The target is a sugar ABC transporter permease from Cyanophyceae; the sequence shown may be just one domain of it.

Target sequence: MTGEPTIQFTFAVDDPELDDEKRQKIANKLLRELRDLDEVEKADRAEDLNPEAGSKPGFATLIGVLTAEVSMKNIKGFLSFLGDRLGDKPIKIIVEVGDKKVNIEAKSRQELLESERIVKALLGEMGSGNG

Starting binder, a 94-residue minibinder: SSPRERLIRSIDRLADLFRAFARESDGFGLDELVDAAYIQIAELKPVRKRVAEAPPGEEEAVLRVMRGRLQAAREAYARLLVEFEEALREQARQ

Structure prediction before any mutation:
């Protein structure tokens, strides 16, 4: 059923050794791959979703910033894919669940994969908060 | 094979055509066309899922709507082929 809930990830490579052109090129290639990835329900450039905004909380510019909608069951696969493609490049991620946001700054592939626990703990906390 | 299975194969074949188009466009540095093909590949995901998961009581109605979505995607593919030819002619003039 396509009604399965999804988590929105907003993210960008945050590597000071890359200029804006290289960051954009990495984002463009990654976006193409995410659009063909079964684990990802939807992927877009953040600026395409916010055409009148010049920035978003947590990101000073929308250039090179991507969004992905991923179901809970696919979070591990999504983060693993990012790690495989980006390696140890620093990545900044904002995860949105309901009204809550979590800012994750992964400086290595291992930190990125470990962020799955943070995301799932947040989701479990919200799902079990009253129950 | 069933109508559902035939439609899924048609969707998969069209996605493969977009992938092949993207690879060829990338070989000519036509980034806008590569991106357009991947947007189409992404849009076929929910179509395929809806067809695959249609309940028995809704199958005929779902398949009819999704065939329309598939036809629109086939028309988009034809348009990309025209744009590809136009882009190659523009490159040759430079």
């Amino acid at each position: 059923m396509t009604g399965e809930p999804t988590i929105q990830f907003t993210f960008a490579v945050d590597d000071p050794e890359l200029d804006d052109e290289k960051r954009q090129k990495i984002a463009n290639k990654l976006l193409r791959e995410l659009r063909d990835l079964d684990e990802v329900e939807k992927a877009d450039r953040a600026e395409d979703l916010n055409p009148e905004a010049g920035s978003k909380p947590g990101f000073a510019t929308l250039i090179g910033v991507l969004t992905a909608e991923v179901s809970m069951k696919n979070i591990k696969g999504f983060l693993s894919f990012l790690g495989d493609r980006l390696g140890d490049k620093p990545i900044k991620i904002i995860v949105e669940v309901g009204d809550k946001k979590v800012n994750i700054e992964a400086k290595s592939r291992q930190e990125l994969l470990e962020s799955e626990r943070i995301v799932k703990a947040l989701l479990g906390e919200m799902g079990s908060g009253n129950g | 094979s069933s109508p559902r299975e035939r439609l899924i194969r048609s969707i998969d074949r069209l996605a493969d055509l977009f992938r092949a188009f993207a690879r060829e466009s990338d070989g000519f540095g036509l980034d806008e066309l590569v991106d357009a093909a991947y947007i189409q590949i992404a849009e076929l995901k929910p179509v395929r899922k809806r067809v695959a998961e249609a309940p028995p009581g809704e199958e005929e109605a779902v398949l009819r709507v999704m065939r329309g979505r598939l036809q629109a995607a086939r028309e988009a593919y034809a348009r990309l082929l025209v744009e590809f030819e136009e882009a190659l002619r523009e490159q040759a003039r430079q």

Every structure and every binding outcome below is computed by a model; nothing here has been measured.

### Round 1: I39E

Would I39E help or hurt the interaction with the target?

Prediction: Hurt. The mutation ranks plainly below the starting design, which remains the parent.

I39 sits on the binder's helix 2, where its greasy side chain rests against the target's R35. Glutamate could in principle attract that arginine, yet the model no longer settles on a trustworthy placement, so any new contacts are unknown. A likely reason is that this spot suits an oily side chain better than a charged one.

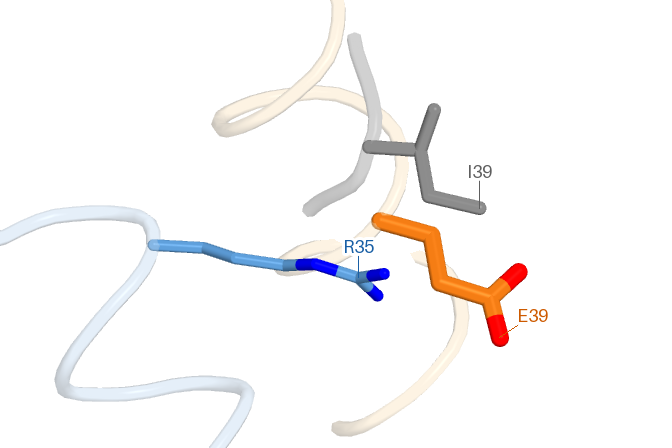
I39E on the binder beside the target's R35, with the old side chain in gray, the new one in orange and the target in blue. Only one of the repeated predictions is pictured each time, with dashes for its possible hydrogen bonds; the text goes by what most predictions agree on, which may be fewer bonds.

### Round 2: D35L and K49R

Tell me whether D35L and K49R, made together, affect how the binder binds the target.

Prediction: They seem to: binding weakens, and by a large margin. The parent is unchanged.

Both positions are on helix 2. In the parent, D35 forms salt bridges with the target's R32 and R45, while K49 pairs with the target's E41. K49R keeps the positive charge, but D35L swaps an acid for a neutral, greasy side chain facing two arginines. That lost charge probably matters, though the pair was only tested together and the double mutant has no reliable pose.

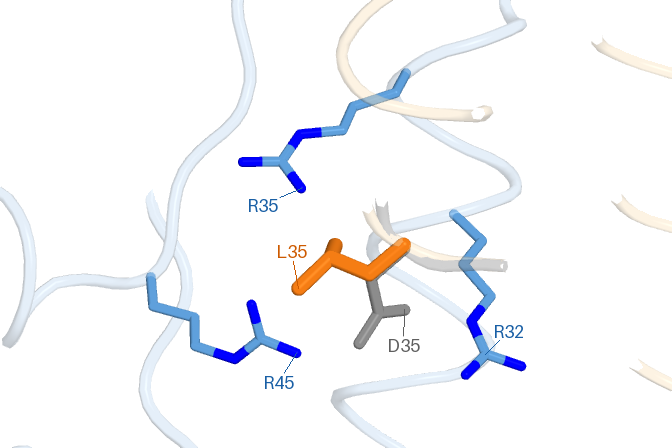
D35L laid onto the earlier design's pose, near the target's R32, R35 and R45.

### Round 3: K45Y

Does K45Y reduce binding to the target?

Prediction: Yes, it reduces it, plainly. K45 stays in the parent.

K45, also on helix 2, uses its side chain to hydrogen-bond to the target's backbone at L34, R35, L37 and V40, and it rests against L37 too. Tyrosine is polar at its tip but carries no positive charge and has a bulky, rigid ring. It is probably a poor stand-in for a long, flexible lysine reaching several backbone groups. The model finds no dependable pose for it.

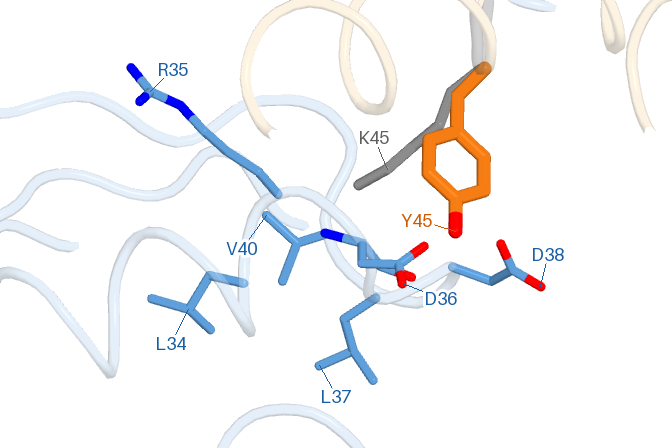
K45Y laid onto the earlier design's pose, near the target's L34, R35, D36, L37, D38 and V40.

### Round 4: Y38E and A42Q

Does the pair Y38E and A42Q favour binding or disfavour it?

Prediction: Disfavours it, strongly. Neither mutation is kept.

On helix 2 of the parent, Y38 lies against the target's R32, R35 and D36, and A42 touches R35. The double mutant replaces a broad aromatic ring with an acid, and a small side chain with a longer polar one. Losing the ring's contact surface may be costly, but this round cannot divide the blame, and the variant's own contacts are uncertain.

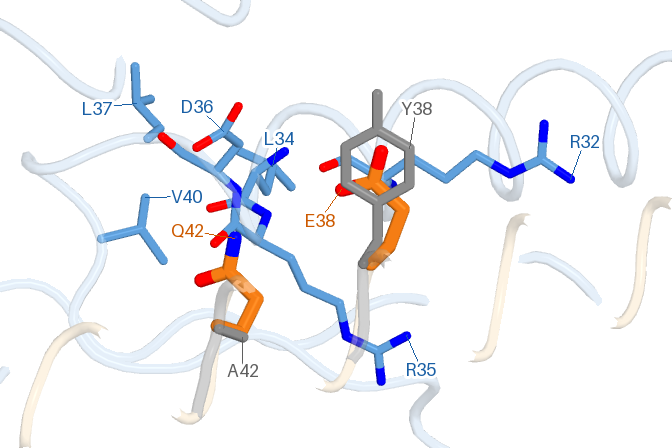
Y38E and A42Q laid onto the earlier design's pose, near the target's R32, L34, R35, D36, L37 and V40.

### Round 5: R13E

If R13E were the only difference from the parent, would binding remain the same?

Prediction: No, it would increase. R13E is a plain improvement and joins the parent.

R13 is on helix 1 and has no lasting contact with the target. Nor does the glutamate that replaces it, so the contacts don't explain the gain. The mutation does reverse a charge, and a longer-range electrical effect is possible, but nothing in the modelled interface confirms it.

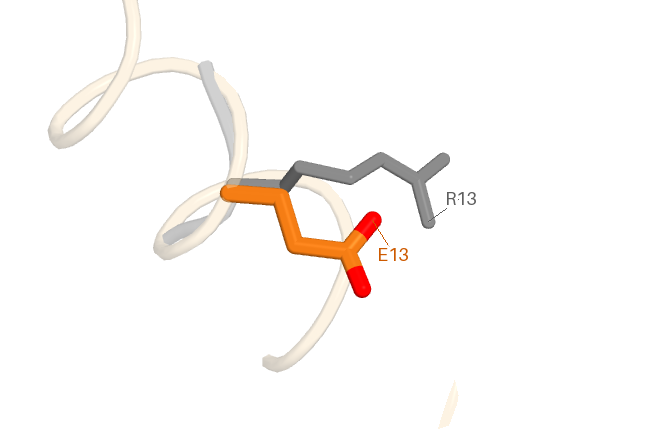
R13E on helix 1 of the binder, with no target residue close enough to be drawn.

### Round 6: R50Q and A78E

Are R50Q and A78E, taken together, harmful or helpful?

Prediction: Neither, apparently. The pair ranks level with the parent and is not carried forward.

R50 is on helix 2 and A78 on helix 3, and neither the old nor the new side chains hold a steady contact with the target. Elsewhere in the model, D35 loses its salt bridge with the target's R45, and I39 no longer rests on R35. Those shifts come without a clear change in rank, perhaps because the rest of the interface persists.

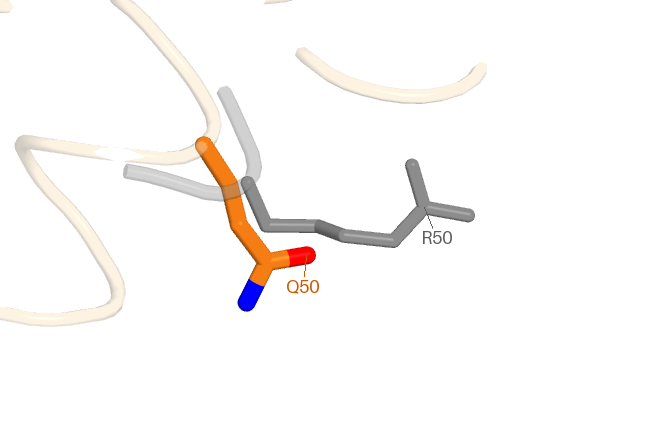
R50Q on helix 2 of the binder, with no target residue close enough to be drawn.

### Round 7: Y38E and I41L

Would Y38E and I41L together help or hurt the interaction with the target?

Prediction: Hurt, badly. The parent keeps both original residues.

Y38 covers the target's R32, R35 and D36, while I41, further along helix 2, touches D36. I41L exchanges one greasy side chain for another of the same size, whereas Y38E removes an aromatic ring and adds a negative charge. The second change is chemically far more drastic, so it is the likelier culprit, but I41L was not tested alone.

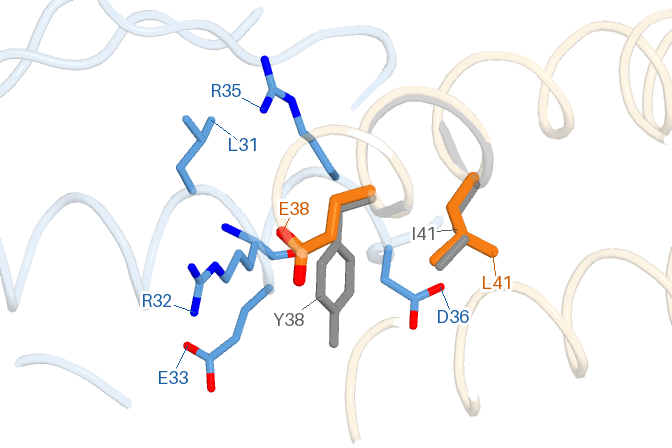
Y38E and I41L laid onto the earlier design's pose, near the target's L31, R32, E33, R35 and D36.

### Round 8: Y38K and K45Y

Tell me whether combining Y38K with K45Y affects how the binder binds the target.

Prediction: It seems to: binding weakens by a wide margin. Both mutations are dropped.

This time position 38 receives a positive charge instead of a negative one, while K45 again gives way to tyrosine. The parent's Y38 lies across R32, R35 and D36 of the target; its K45 hydrogen-bonds to the target's backbone and also touches D36 and L37. The pair sacrifices both the aromatic ring and the lysine. K45Y was already predicted to hurt alone, so the share owed to Y38K remains open.

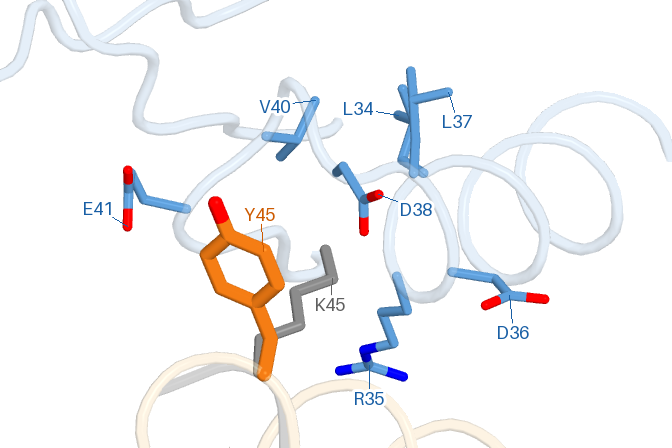
K45Y laid onto the earlier design's pose, near the target's L34, R35, D36, L37, D38, V40 and E41.

### Round 9: R19I and D35N

Do R19I and D35N together reduce binding to the target?

Prediction: Yes, they reduce it, and heavily. The parent stands.

R19 on helix 1 forms a salt bridge with the target's D36, and D35 on helix 2 forms them with R32 and R45. Isoleucine and asparagine are both uncharged, so neither can keep a salt bridge. Asparagine is close to aspartate in size, which makes missing charge a reasonable explanation. How much each mutation contributes is unresolved.

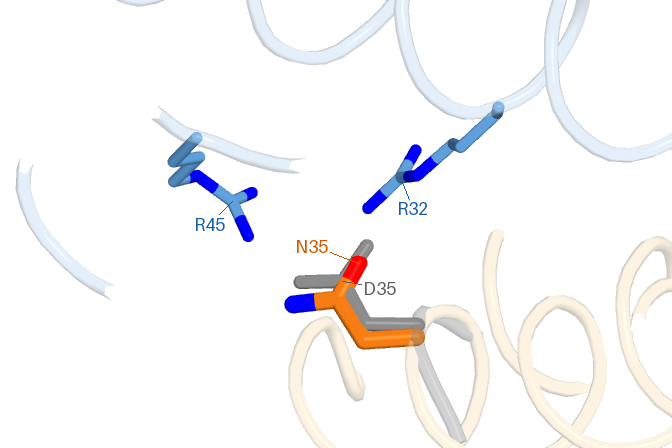
D35N laid onto the earlier design's pose, near the target's R32 and R45.

### Round 10: G57E and M66Q

Does the pair G57E and M66Q favour binding or disfavour it?

Prediction: Neither, it seems. The result is on a par with the parent, which is retained.

G57 is in a loop and M66 on helix 3, both without steady target contacts before or after mutation. Elsewhere, the model adds contact between R19 and the target's D36, while Y38 and I39 lose theirs with R35. With no direct role for either mutated residue, a small effect is unsurprising.

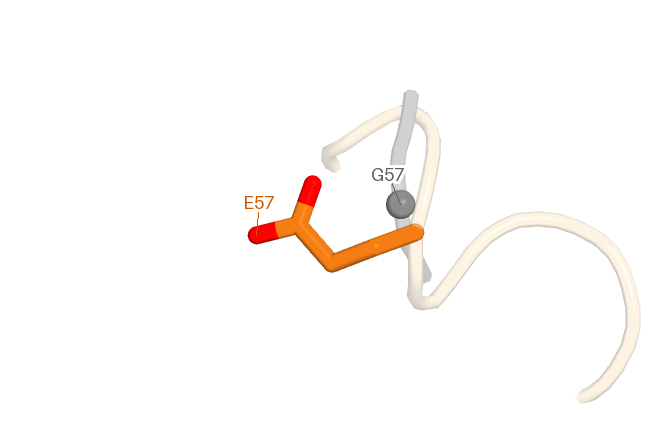
G57E in a loop of the binder, with no target residue close enough to be drawn.

### Round 11: R19K

If R19K were the only difference from the parent, would binding remain the same?

Prediction: No, it would decrease, and by a lot. R19 stays.

The parent's R19 forms a salt bridge with the target's D36. Lysine is also positively charged, so charge alone does not seem to be enough here. Arginine's larger, flatter charged group may suit the site better, but the variant lacks a confident pose, so its lost contacts cannot be traced.

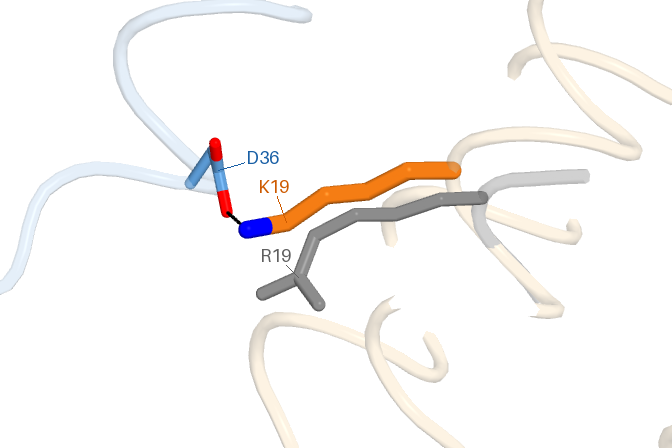
R19K on helix 1 of the binder, near the target's D36.

### Round 12: D26E

Is D26E harmful or helpful?

Prediction: Neither, apparently. It ranks about equal to the parent and is not adopted in this round.

D26, on helix 1, makes only a glancing contact with the target's R32, and glutamate does the same. The negative charge is preserved on a slightly longer side chain, which fits the small effect. The model also drops the D35 salt bridge with R45, without a clear cost in rank.

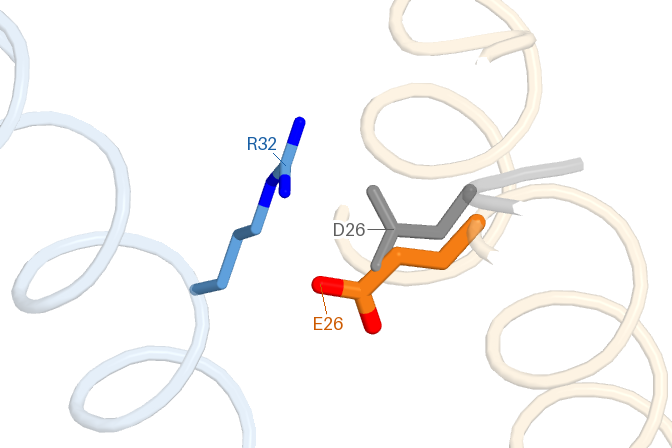
D26E on helix 1 of the binder, near the target's R32.

### Round 13: R19A and K49F

Would R19A and K49F together help or hurt the interaction with the target?

Prediction: Hurt, plainly. Neither mutation is kept.

The parent's R19 bridges to the target's D36, while its K49 makes just a slight contact with E41. In the double mutant, the binder takes up a different pose: A19 grazes the target's G58, and F49 has no steady contact. Alanine cannot replace arginine's charge, which may contribute to the shift, although the two mutations are not separated.

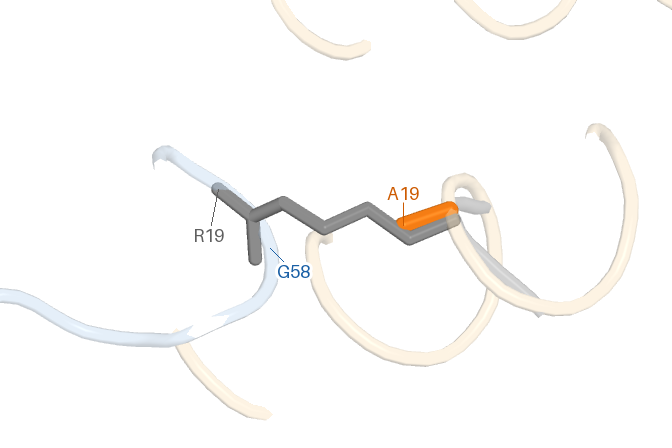
R19A near the target's G58, with the old binder laid onto the new pose.

### Round 14: K45L

Tell me whether K45L affects how the binder binds the target.

Prediction: It seems to: binding weakens sharply. The parent keeps its lysine.

K45 hydrogen-bonds through its side chain to the target's backbone at L34, R35, L37 and V40, and rests on D36 and L37. Leucine has a greasy side chain that cannot form hydrogen bonds. Losing that ability is the probable problem, though no confident pose shows what replaces it.

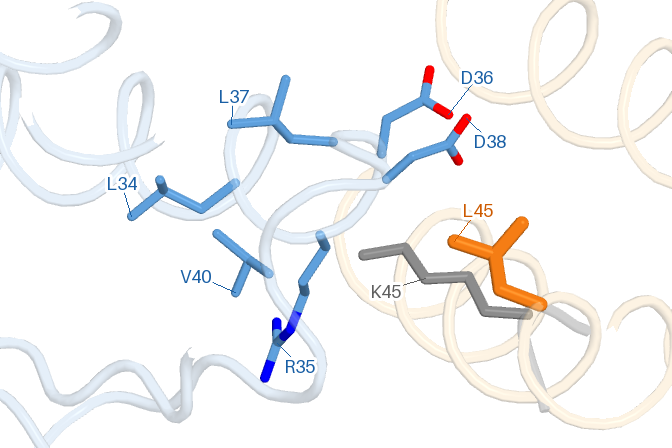
K45L laid onto the earlier design's pose, near the target's L34, R35, D36, L37, D38 and V40.

### Round 15: D26E and A42M

Does combining D26E with A42M reduce binding to the target?

Prediction: No, it increases it, plainly. Both mutations join R13E in the parent.

E26 keeps the same faint contact with the target's R32 that D26 had. On helix 2, A42 touches R35, whereas M42 reaches both R35 and K42. D26E alone made little difference in round 12, so the gain points towards A42M, perhaps through its longer, greasy side chain. A joint effect remains possible because A42M was not tried alone.

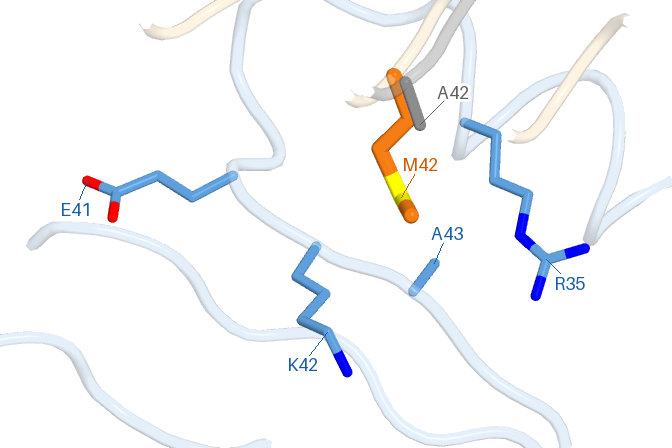
A42M on helix 2 of the binder, near the target's R35, E41, K42 and A43.

### Round 16: R9A

Does R9A favour binding or disfavour it?

Prediction: Neither, it seems. It ranks alongside the parent, which stays as it is.

R9 is on helix 1 and has no steady contact with the target; alanine has none either. Removing a long, positively charged side chain here appears to matter little, consistent with a position outside the modelled interface.

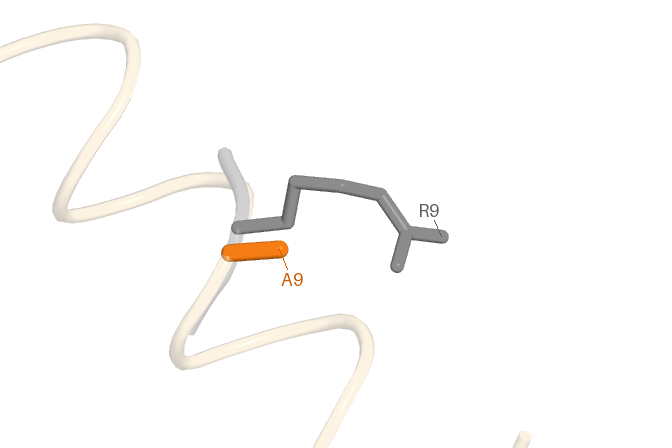
R9A on helix 1 of the binder, with no target residue close enough to be drawn.

### Round 17: A15K

If A15K were the only difference from the parent, would binding remain the same?

Prediction: No, it would increase. The improvement is plain, and A15K is carried forward.

A15, on helix 1, has no steady target contact. K15 comes just close enough to brush the target's D36 and D38. A positive charge near two acids is a plausible source of the gain, though the contacts themselves are slight.

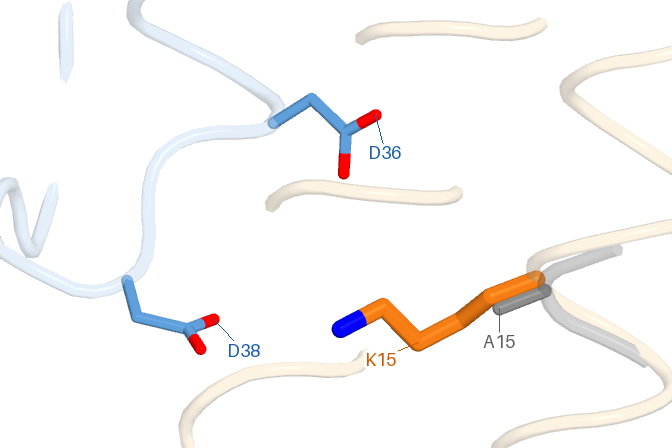
A15K on helix 1 of the binder, near the target's D36 and D38.

### The final design

The last parent is the best design overall. It combines R13E, A15K, D26E and A42M, and is predicted to bind far better than the starting design.

Final binder: SSPRERLIRSIDELKDLFRAFARESEGFGLDELVDAAYIQIMELKPVRKRVAEAPPGEEEAVLRVMRGRLQAAREAYARLLVEFEEALREQARQ

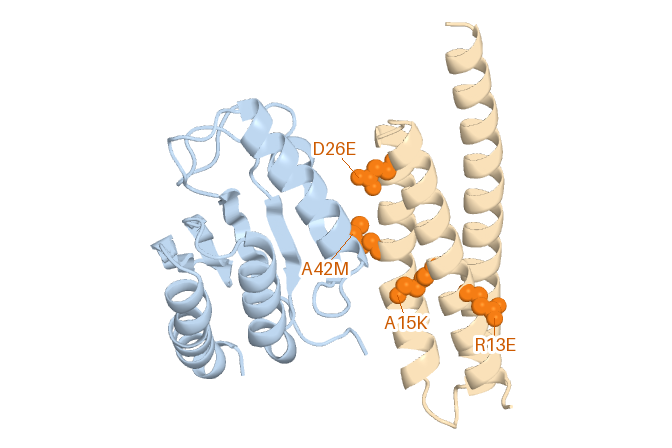
The whole final complex, with the target in pale blue, the binder in pale orange and the mutated side chains as orange spheres.

### What this target wants from a binder

The predictions favor a binder whose helix 2 carries most of the interface, with support from helix 1. At position 45, keep lysine: both tyrosine and leucine fail there on their own. At 19, keep arginine, since even lysine is predicted to be much worse.

Position 39 favors a greasy side chain over glutamate. Position 38 appears to want tyrosine's aromatic ring, and 35 an acid facing the target's R32 and R45, but the evidence for both comes from paired mutations. D31, V34 and I41 also touch the target in the final model; the first two were never varied, and I41 only alongside Y38E.

At 42, a longer greasy side chain looks promising, whereas glutamine appeared only in a failing pair. On helix 1, a lysine at 15, near the target's acids, is favored. R13E also helps, without a contact to explain it.

Avoid giving up charge opposite the target's charged residues, or polarity where its backbone needs a partner. Expect little from changes well away from the interface, but R13E is a reminder that they can still matter.